Substitutions in a minibinder against a Neisseriaceae protein

The target is the large polyvalent protein associated domain-containing protein from Neisseriaceae, or possibly one domain of it.

Target sequence: MQANIYTIPVKFDIWDTQYTITDHGDSLSIECPRRQYERGNSQSWGLGYYTETVTHPNQIALIRKMAESGRAGLLSKNSMACFSVEEVIFGLPNAYGWTPEDFD

Starting binder sequence: DLAAALRANGITVDRIRTEPPDPDIPVRVTVTARFRGRDYVVLEYFDGTFGLAAGVFKTDEEIMEKAEPEPTADAVIARIQ

Co-folded model of the target and the binder:
């Protein structure tokens, strides 16, 4: 069965790049762009990406919600909480007990 | 593998970050885990040693500041349990 693939475009300073999310059902595989680190120019000293694998069911659901919107982050329905794409993938809203129903 | 060892010992694995080799990045694998309602981050370094940080963190810098060294995965597991 083919996994669903989503992209979330982002801009890191002057770079246009993207997160690529492969949804395997019980897990997500995410190719994550590394933020650039300056050593006298705009290029990163590190590699261009790293990989995340997510298996927490609620974390998967939160990332799915973000991915389906195509937005780089989540905003709660009451506008009291906003999470960046990095915070969502890192697992902050999940760790704080937020669910997909809490966001637009 | 680190995630498999954690799971075999009853530790829930929520997220696994894998770094490609980079001379400036000492961490190969970062695992976000839970045991008995407590949150942990387990680091596997390219030199074959480990780190353990208890808590929920917002950044890699916080994890690296909190992490305490451990010589083996078994030592990490013993500290979590």

All structures and binding effects here are computed predictions that experiments would have to confirm.

1. Changing glutamate 19 to tyrosine and proline 23 to aspartate in the binder is predicted to diminish binding. Glu19, on the binder's first strand, forms a salt bridge with target Arg34 and rests against target Tyr50, whereas the tyrosine only grazes them. Loop position 23 has no lasting target contact either way. The likely cost is a charge pair lost with little in return in this particular mutant. The starting design remains the template.

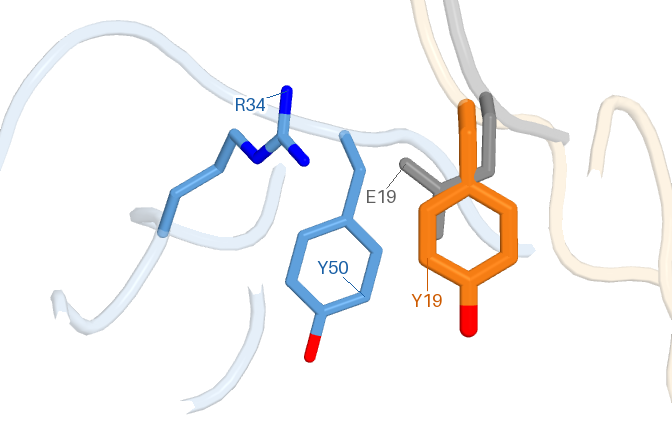
Glutamate 19 to tyrosine, with the old side chain in gray, the new one in orange, and target Arg34 and Tyr50 in blue. In every panel, a dashed line is a polar contact in that particular model; the text counts only contacts that most of the models share.

2. The mutant with threonine 12 to valine and threonine 30 to isoleucine is predicted to destabilize the complex severely. Neither threonine, on the first and second strands respectively, steadily touches the target, yet the mutant cannot be placed on it reliably. The contacts do not explain this, and the template is unchanged.

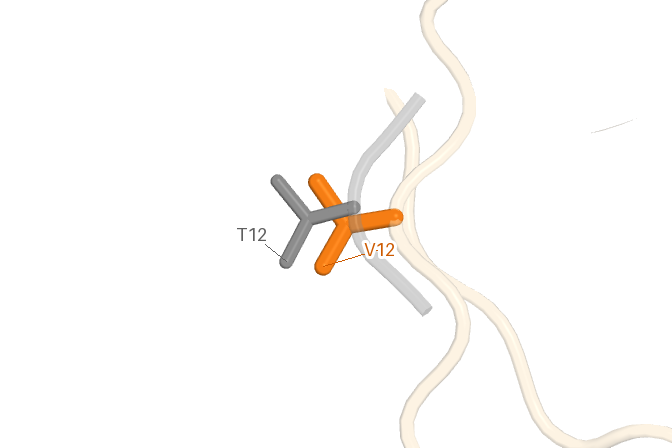
Threonine 12 to valine, with no target residue near enough to be drawn.

3. Together, threonine 59 to serine and glutamate 68 to valine are predicted to boost binding. Loop residue 59 only skims target Phe90 before and after, and position 68, on the fifth strand, makes no steady contact, so the interface offers no clear reason for the gain. Both substitutions enter the template.

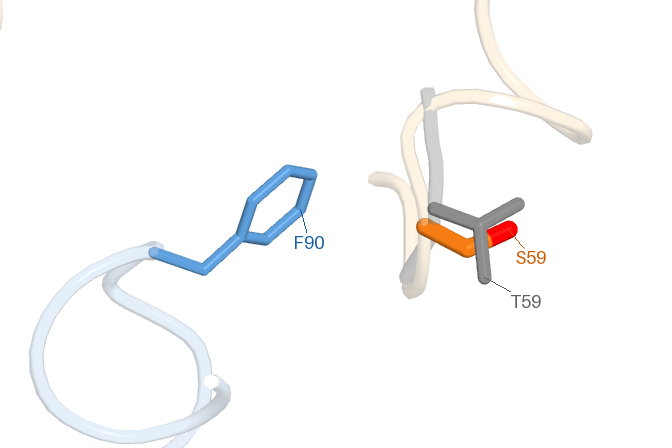
Threonine 59 to serine, beside target Phe90.

4. Substituting isoleucine 16 to tyrosine and aspartate 22 to glutamate is predicted to destabilize the complex. Binder Tyr16 keeps the main-chain hydrogen bonding to target Thr53 and also leans on that residue. In the loop, Glu22 brushes target Arg34, and binder Arg15 gains contact with target Val54. These added contacts leave the decline unexplained, and the mutant is set aside.

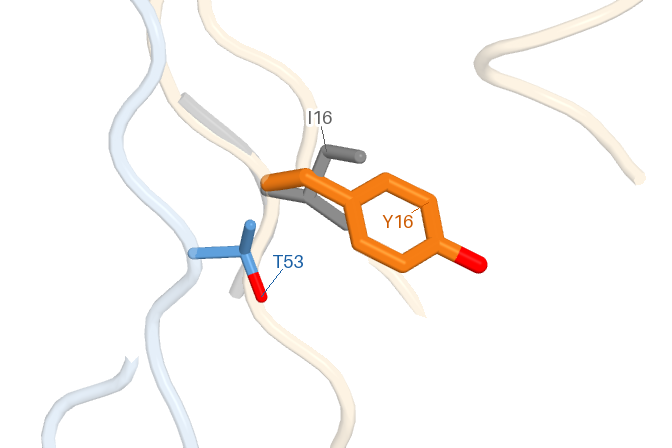
Isoleucine 16 to tyrosine, beside target Thr53.

5. With valine 13 to tyrosine and glutamate 19 to aspartate, predicted binding diminishes sharply. In the template, the backbone of Val13 hydrogen bonds to target Thr55, and Glu19 pairs with target Arg34. The mutant has no dependable bound arrangement. A bulky ring may disturb one end of the strand, or the shorter acid may reach its partner poorly at the other. Neither substitution is kept.

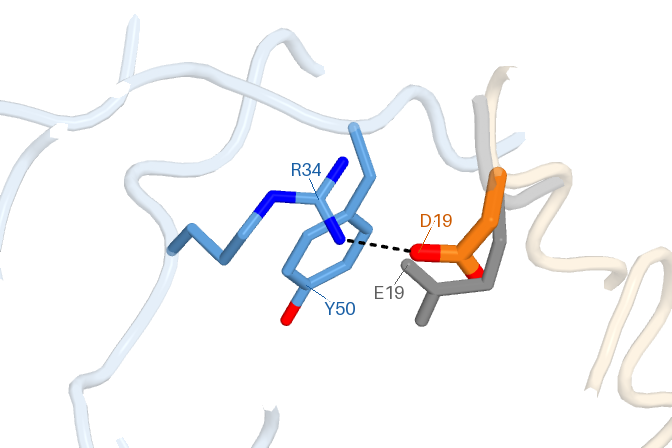
Glutamate 19 to aspartate, with target Arg34 and Tyr50.

6. The combination of valine 13 to glutamine and arginine 17 to tyrosine is predicted to destabilize the complex greatly. Binder Arg17 lies against target Tyr50 and Glu52 and forms a salt bridge with the latter, which tyrosine cannot do. Glutamine also favors a strand less than valine does. Either could matter, but the mutant's placement is too uncertain to tell. The template stands.

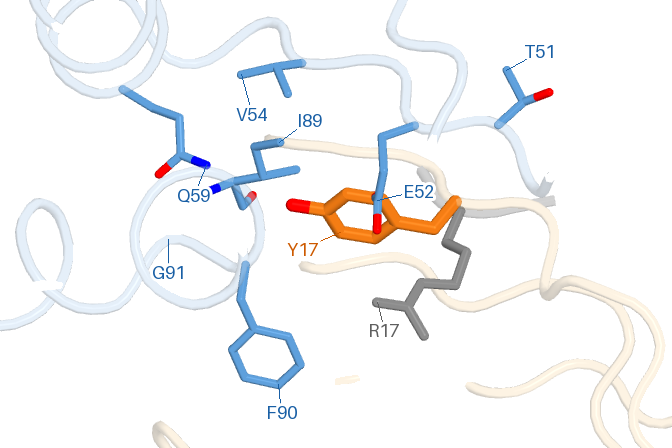
Arginine 17 to tyrosine, overlaid on the template's pose, with target residues including Thr51, Glu52 and Phe90.

7. Two loop substitutions, proline 20 to glutamate and isoleucine 25 to phenylalanine, are predicted to diminish binding. Residue 20 shifts its contact from target Tyr50 to Tyr49, and residue 25 from target Arg34 to Arg39. Binder Glu19 gains a salt bridge with target Arg39, but binder Asp60 now sits near target Glu38. Repulsion between these acids, or the loss of proline's rigidity, may outweigh the new pairing. The mutant is dropped.

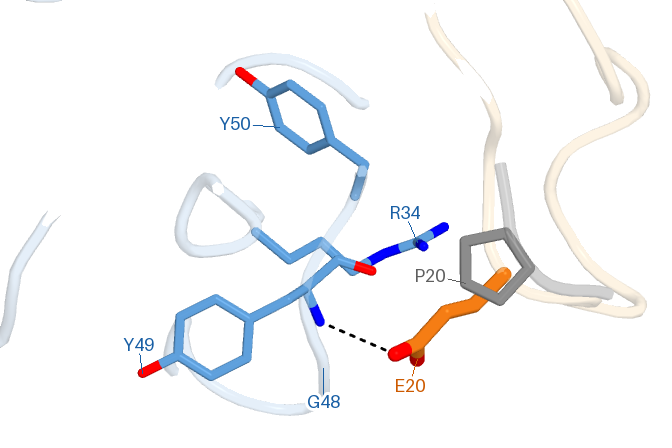
Proline 20 to glutamate, with target Arg34, Gly48, Tyr49 and Tyr50.

8. Changing aspartate 14 to asparagine and aspartate 24 to serine is predicted to diminish binding substantially. Binder Asn14 still touches target His56 but loses the main-chain hydrogen bonding to it, along with part of the bonding to target Thr55. Binder Asp24 rests against target Arg39, which the neutral serine scarcely reaches. Weaker strand pairing and lost charge attraction plausibly outweigh a new contact between binder Val56 and target Tyr96. Both aspartates stay.

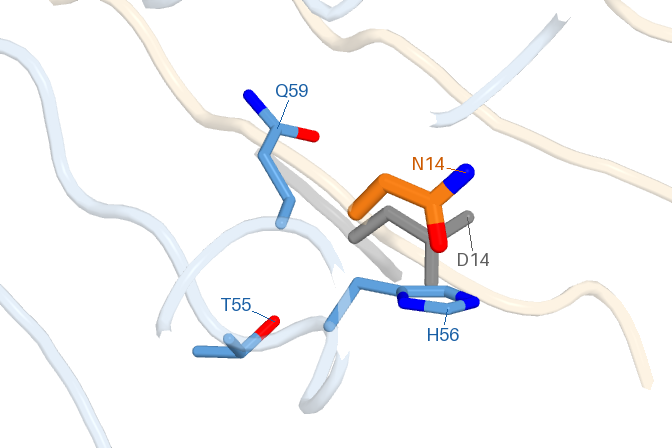
Aspartate 14 to asparagine, with target Thr55, His56 and Gln59.

9. The mutant carrying arginine 15 to glutamate and isoleucine 16 to valine is predicted to destabilize the complex strongly. Binder Arg15 forms a salt bridge with target Glu52, lies against target Phe90 and hydrogen bonds to the Phe90 backbone. No trustworthy binding mode emerges for the mutant. An acid facing target Glu52 is a likely cause, although the valine may contribute. The template is retained.

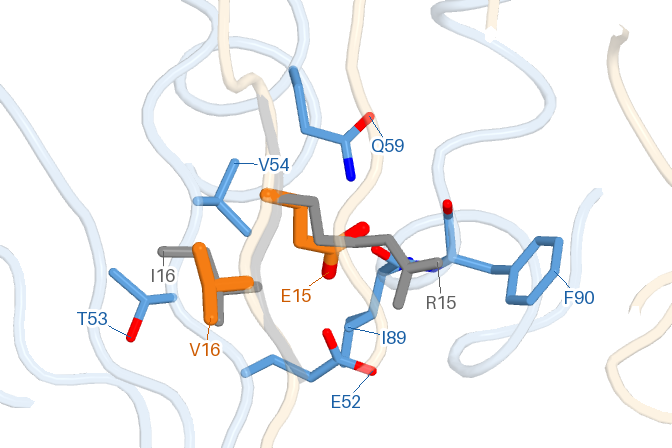
Arginine 15 to glutamate and isoleucine 16 to valine, overlaid on the template's pose, near target Glu52, Thr53, Val54 and Phe90.

10. A large destabilization is predicted for aspartate 14 to tyrosine with isoleucine 16 to valine. Both template residues pair through their backbones, Asp14 with target Thr55 and His56, and Ile16 with target Thr53. The mutant cannot be positioned with confidence. The large ring may fit poorly beside target His56, but its effect cannot be separated from the valine's. Neither is carried forward.

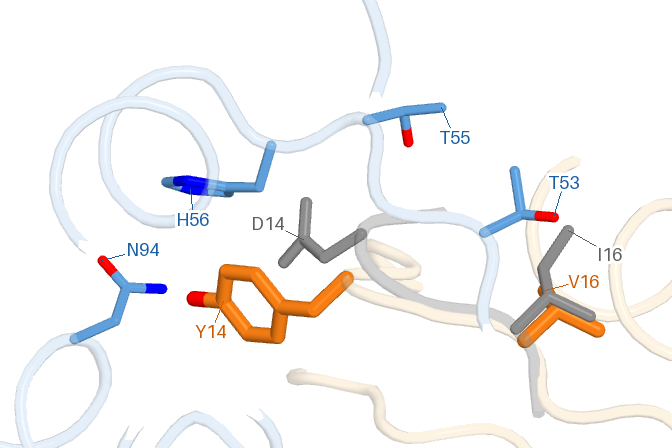
Aspartate 14 to tyrosine and isoleucine 16 to valine, with target Thr53, Thr55, His56 and Asn94.

11. Substituting arginine 15 to proline and phenylalanine 57 to tryptophan is predicted to diminish binding drastically. Binder Phe57, in a loop, only skirts target Phe90 and Leu92, while Arg15 sits within the pairing strand. The mutant's bound position is unresolved. Proline removes the charge that meets target Glu52 and tends to distort strands, making it the more probable cause. The template does not change.

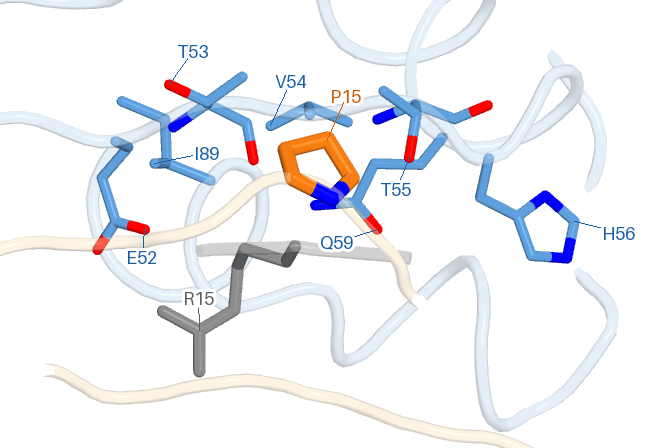
Arginine 15 to proline, overlaid on the template's pose, with target residues including Glu52, Thr53, Val54 and Ile89.

12. Combining proline 23 to aspartate with threonine 32 to tryptophan is predicted to stabilize the complex. Position 23 still makes no lasting contact. Thr32 made none either, but Trp32 reaches from the binder's second strand to target Phe90. Meanwhile, binder Ile63 loses its close contact with Phe90, and binder Arg15 no longer lies snugly against target Glu52, though their salt bridge persists. The new aromatic contact is the likeliest source of the gain. This mutant becomes the template.

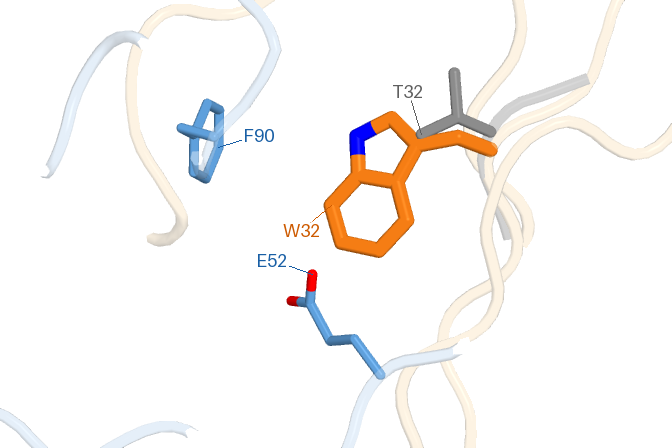
Threonine 32 to tryptophan, with target Glu52 and Phe90.

13. The pair arginine 15 to lysine and glutamate 19 to tyrosine is predicted to boost binding. Binder Lys15 keeps the salt bridge to target Glu52 and the hydrogen bond to the target's Phe90 backbone. It gives up side-chain packing with Phe90, settles against target Glu52 and Val54, and also bonds to the backbone of target Ile89. Binder Tyr19 loses the bridge to target Arg34 but, unlike in mutant 1, sits firmly on target Tyr50. Lysine may fit better beside binder Trp32, and the tyrosine's effect may depend on its surroundings. Both join the template.

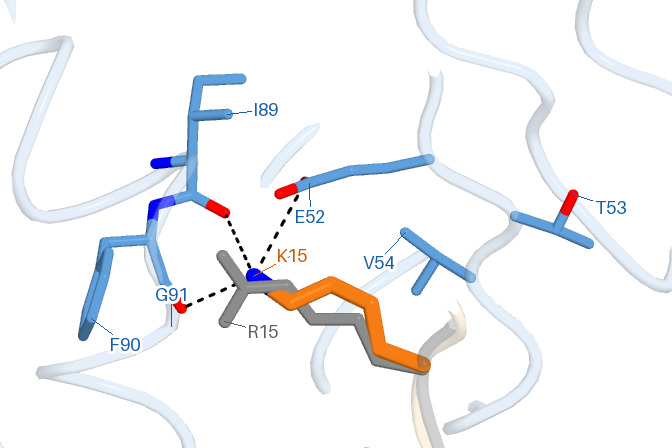
Arginine 15 to lysine, with target residues including Glu52, Val54, Ile89 and Phe90.

14. Changing tyrosine 19 to asparagine and phenylalanine 57 to histidine leaves predicted binding essentially unchanged. Binder Asn19 exchanges contact with target Tyr50 for a hydrogen bond to target Arg34, possibly an even trade. Binder His57 is as marginal to target Phe90 and Leu92 as the phenylalanine was. The template keeps Tyr19 and Phe57.

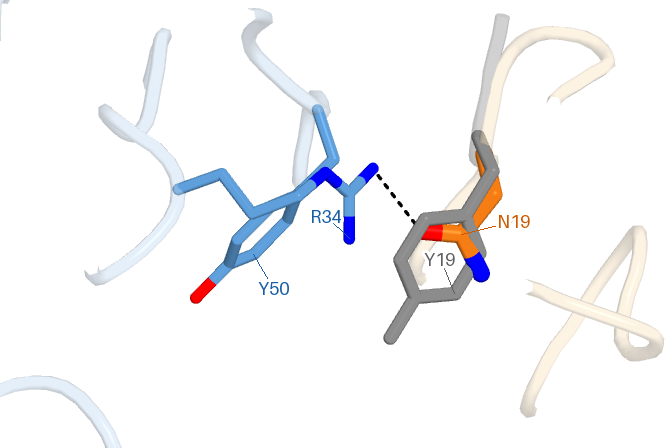
Tyrosine 19 to asparagine, with target Arg34 and Tyr50.

15. The mutant with arginine 17 to tryptophan and tyrosine 19 to leucine is predicted to destabilize the complex severely. Both template residues touch target Tyr50, and Arg17 also pairs with target Glu52. As in mutant 6, a design with an aromatic residue at 17 has no reliable placement. This suggests that the arginine matters, although neither mutant changes it alone. The substitutions are discarded.

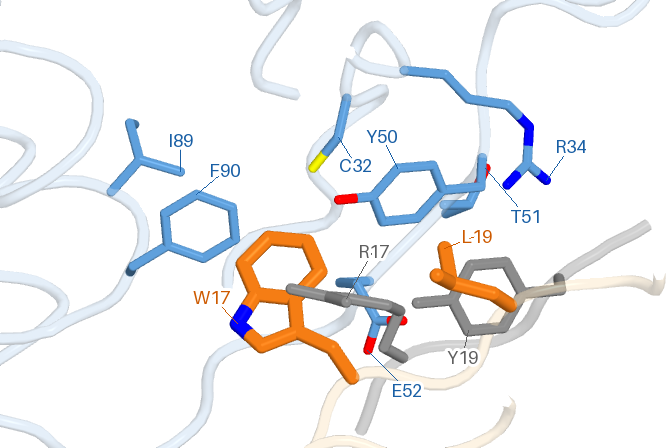
Arginine 17 to tryptophan and tyrosine 19 to leucine, with target residues including Arg34, Tyr50 and Glu52.

16. Binding is predicted to diminish with isoleucine 16 to methionine and aspartate 60 to asparagine. Binder Met16 preserves the backbone pairing with target Thr53, and residue 60, on the second helix, still just grazes target Phe90. Elsewhere, binder Val56 loses contact with target Ala95. A subtle shift in seating could be responsible, but the substituted residues' own contacts give no explanation. The template holds.

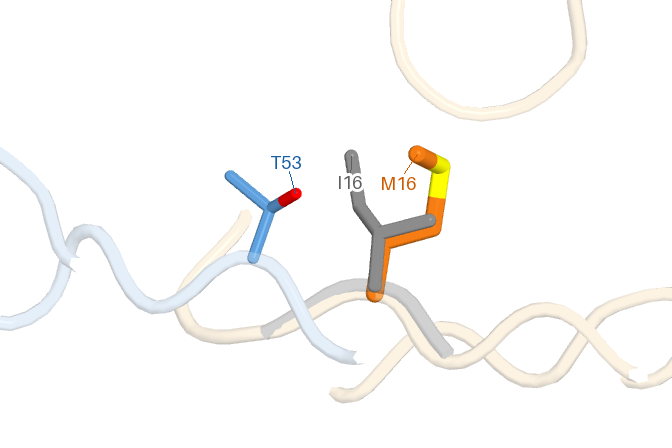
Isoleucine 16 to methionine, beside target Thr53.

17. Substituting arginine 36 to asparagine and isoleucine 63 to tyrosine is predicted to be about neutral for binding. Loop position 36 has no steady target contact in either form. Tyr63 reaches from the binder's second helix to target Phe90, but binder Lys15 loses its hydrogen bond to target Ile89, and binder Val56 its contact with target Ala95. The gain and losses appear to cancel, and the mutant is not adopted.

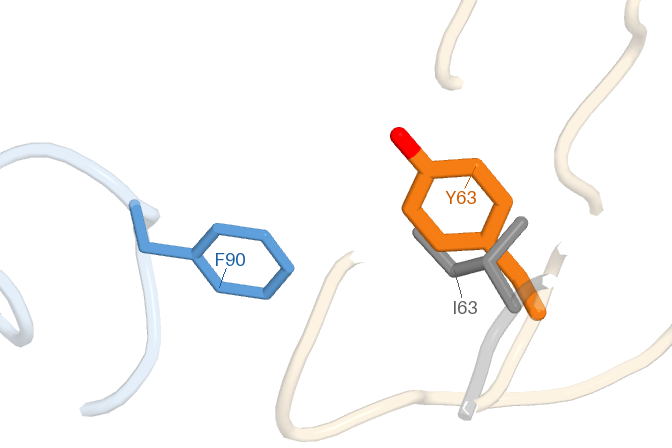
Isoleucine 63 to tyrosine, beside target Phe90.

18. Changing lysine 15 to arginine and glutamate 61 to proline is predicted to destabilize the complex. Binder Arg15 keeps the salt bridge to target Glu52 and again leans on target Phe90. However, it lacks lysine's close fit against target Glu52 and Val54 and its bond to target Ile89. This is consistent with a preference for lysine, although Pro61, which has no steady target contact, could also disturb the binder's second helix. The template is kept.

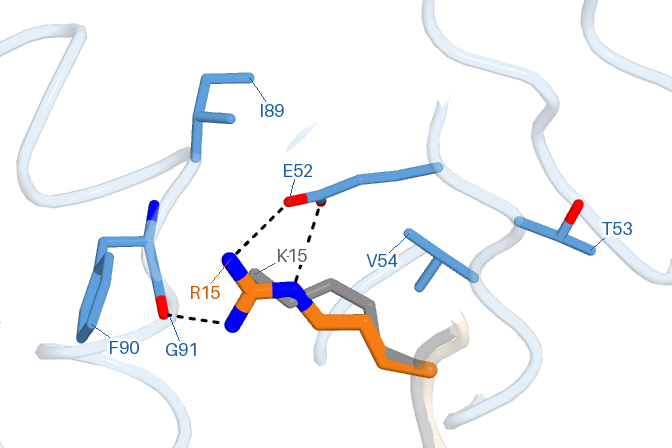
Lysine 15 to arginine, with target residues including Glu52, Val54, Ile89 and Phe90.

The best design is mutant 13, which differs from the start by Lys15, Tyr19, Asp23, Trp32, Ser59 and Val68. It is predicted to bind far better than the starting design, and its interface is modelled with confidence.

Final binder sequence: DLAAALRANGITVDKIRTYPPDDDIPVRVTVWARFRGRDYVVLEYFDGTFGLAAGVFKSDEEIMEKAVPEPTADAVIARIQ

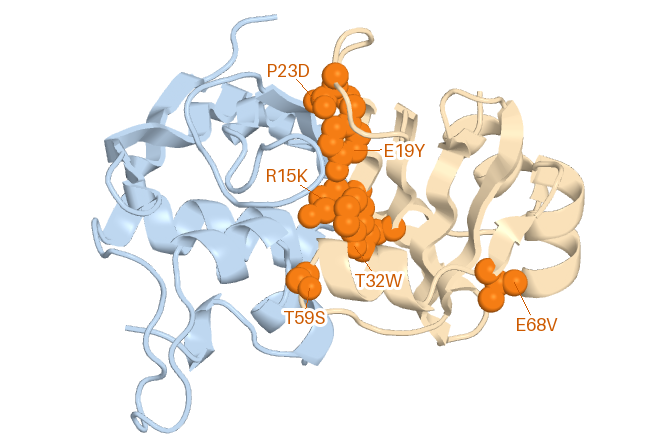
The final complex, with the target in pale blue, the binder in pale orange, and side chains that differ from the start as orange spheres.

The predictions favor a binder whose first strand pairs with the target's strand, using the backbones of Val13, Asp14, Ile16 and Thr18 to meet target Thr51, Thr53, Thr55 and His56. They favor positive side chains at binder positions 15 and 17 facing target Glu52, with lysine at 15 and arginine at 17 in the best design, and a large aromatic residue at 32 against target Phe90. Position 19 appears more flexible: depending on context, it can offer a ring to target Tyr50 or a polar group to target Arg34. In the binder's loops, acidic Asp24 meets target Arg39, Ile25 lies against target Arg34, and Val56 and Lys58 provide nonpolar surface for target Leu92, Ala95 and Tyr96.

The predictions disfavor mutants with an acid or proline at binder position 15, an aromatic residue at 17, or any of the tested replacements of Val13, Asp14 and Ile16. Even mild changes away from the contacts, such as those at Thr12 and Thr30, can be costly, and extra contacts alone do not ensure better predicted binding. Because every mutant carries two substitutions, each preference at a single position remains an inference.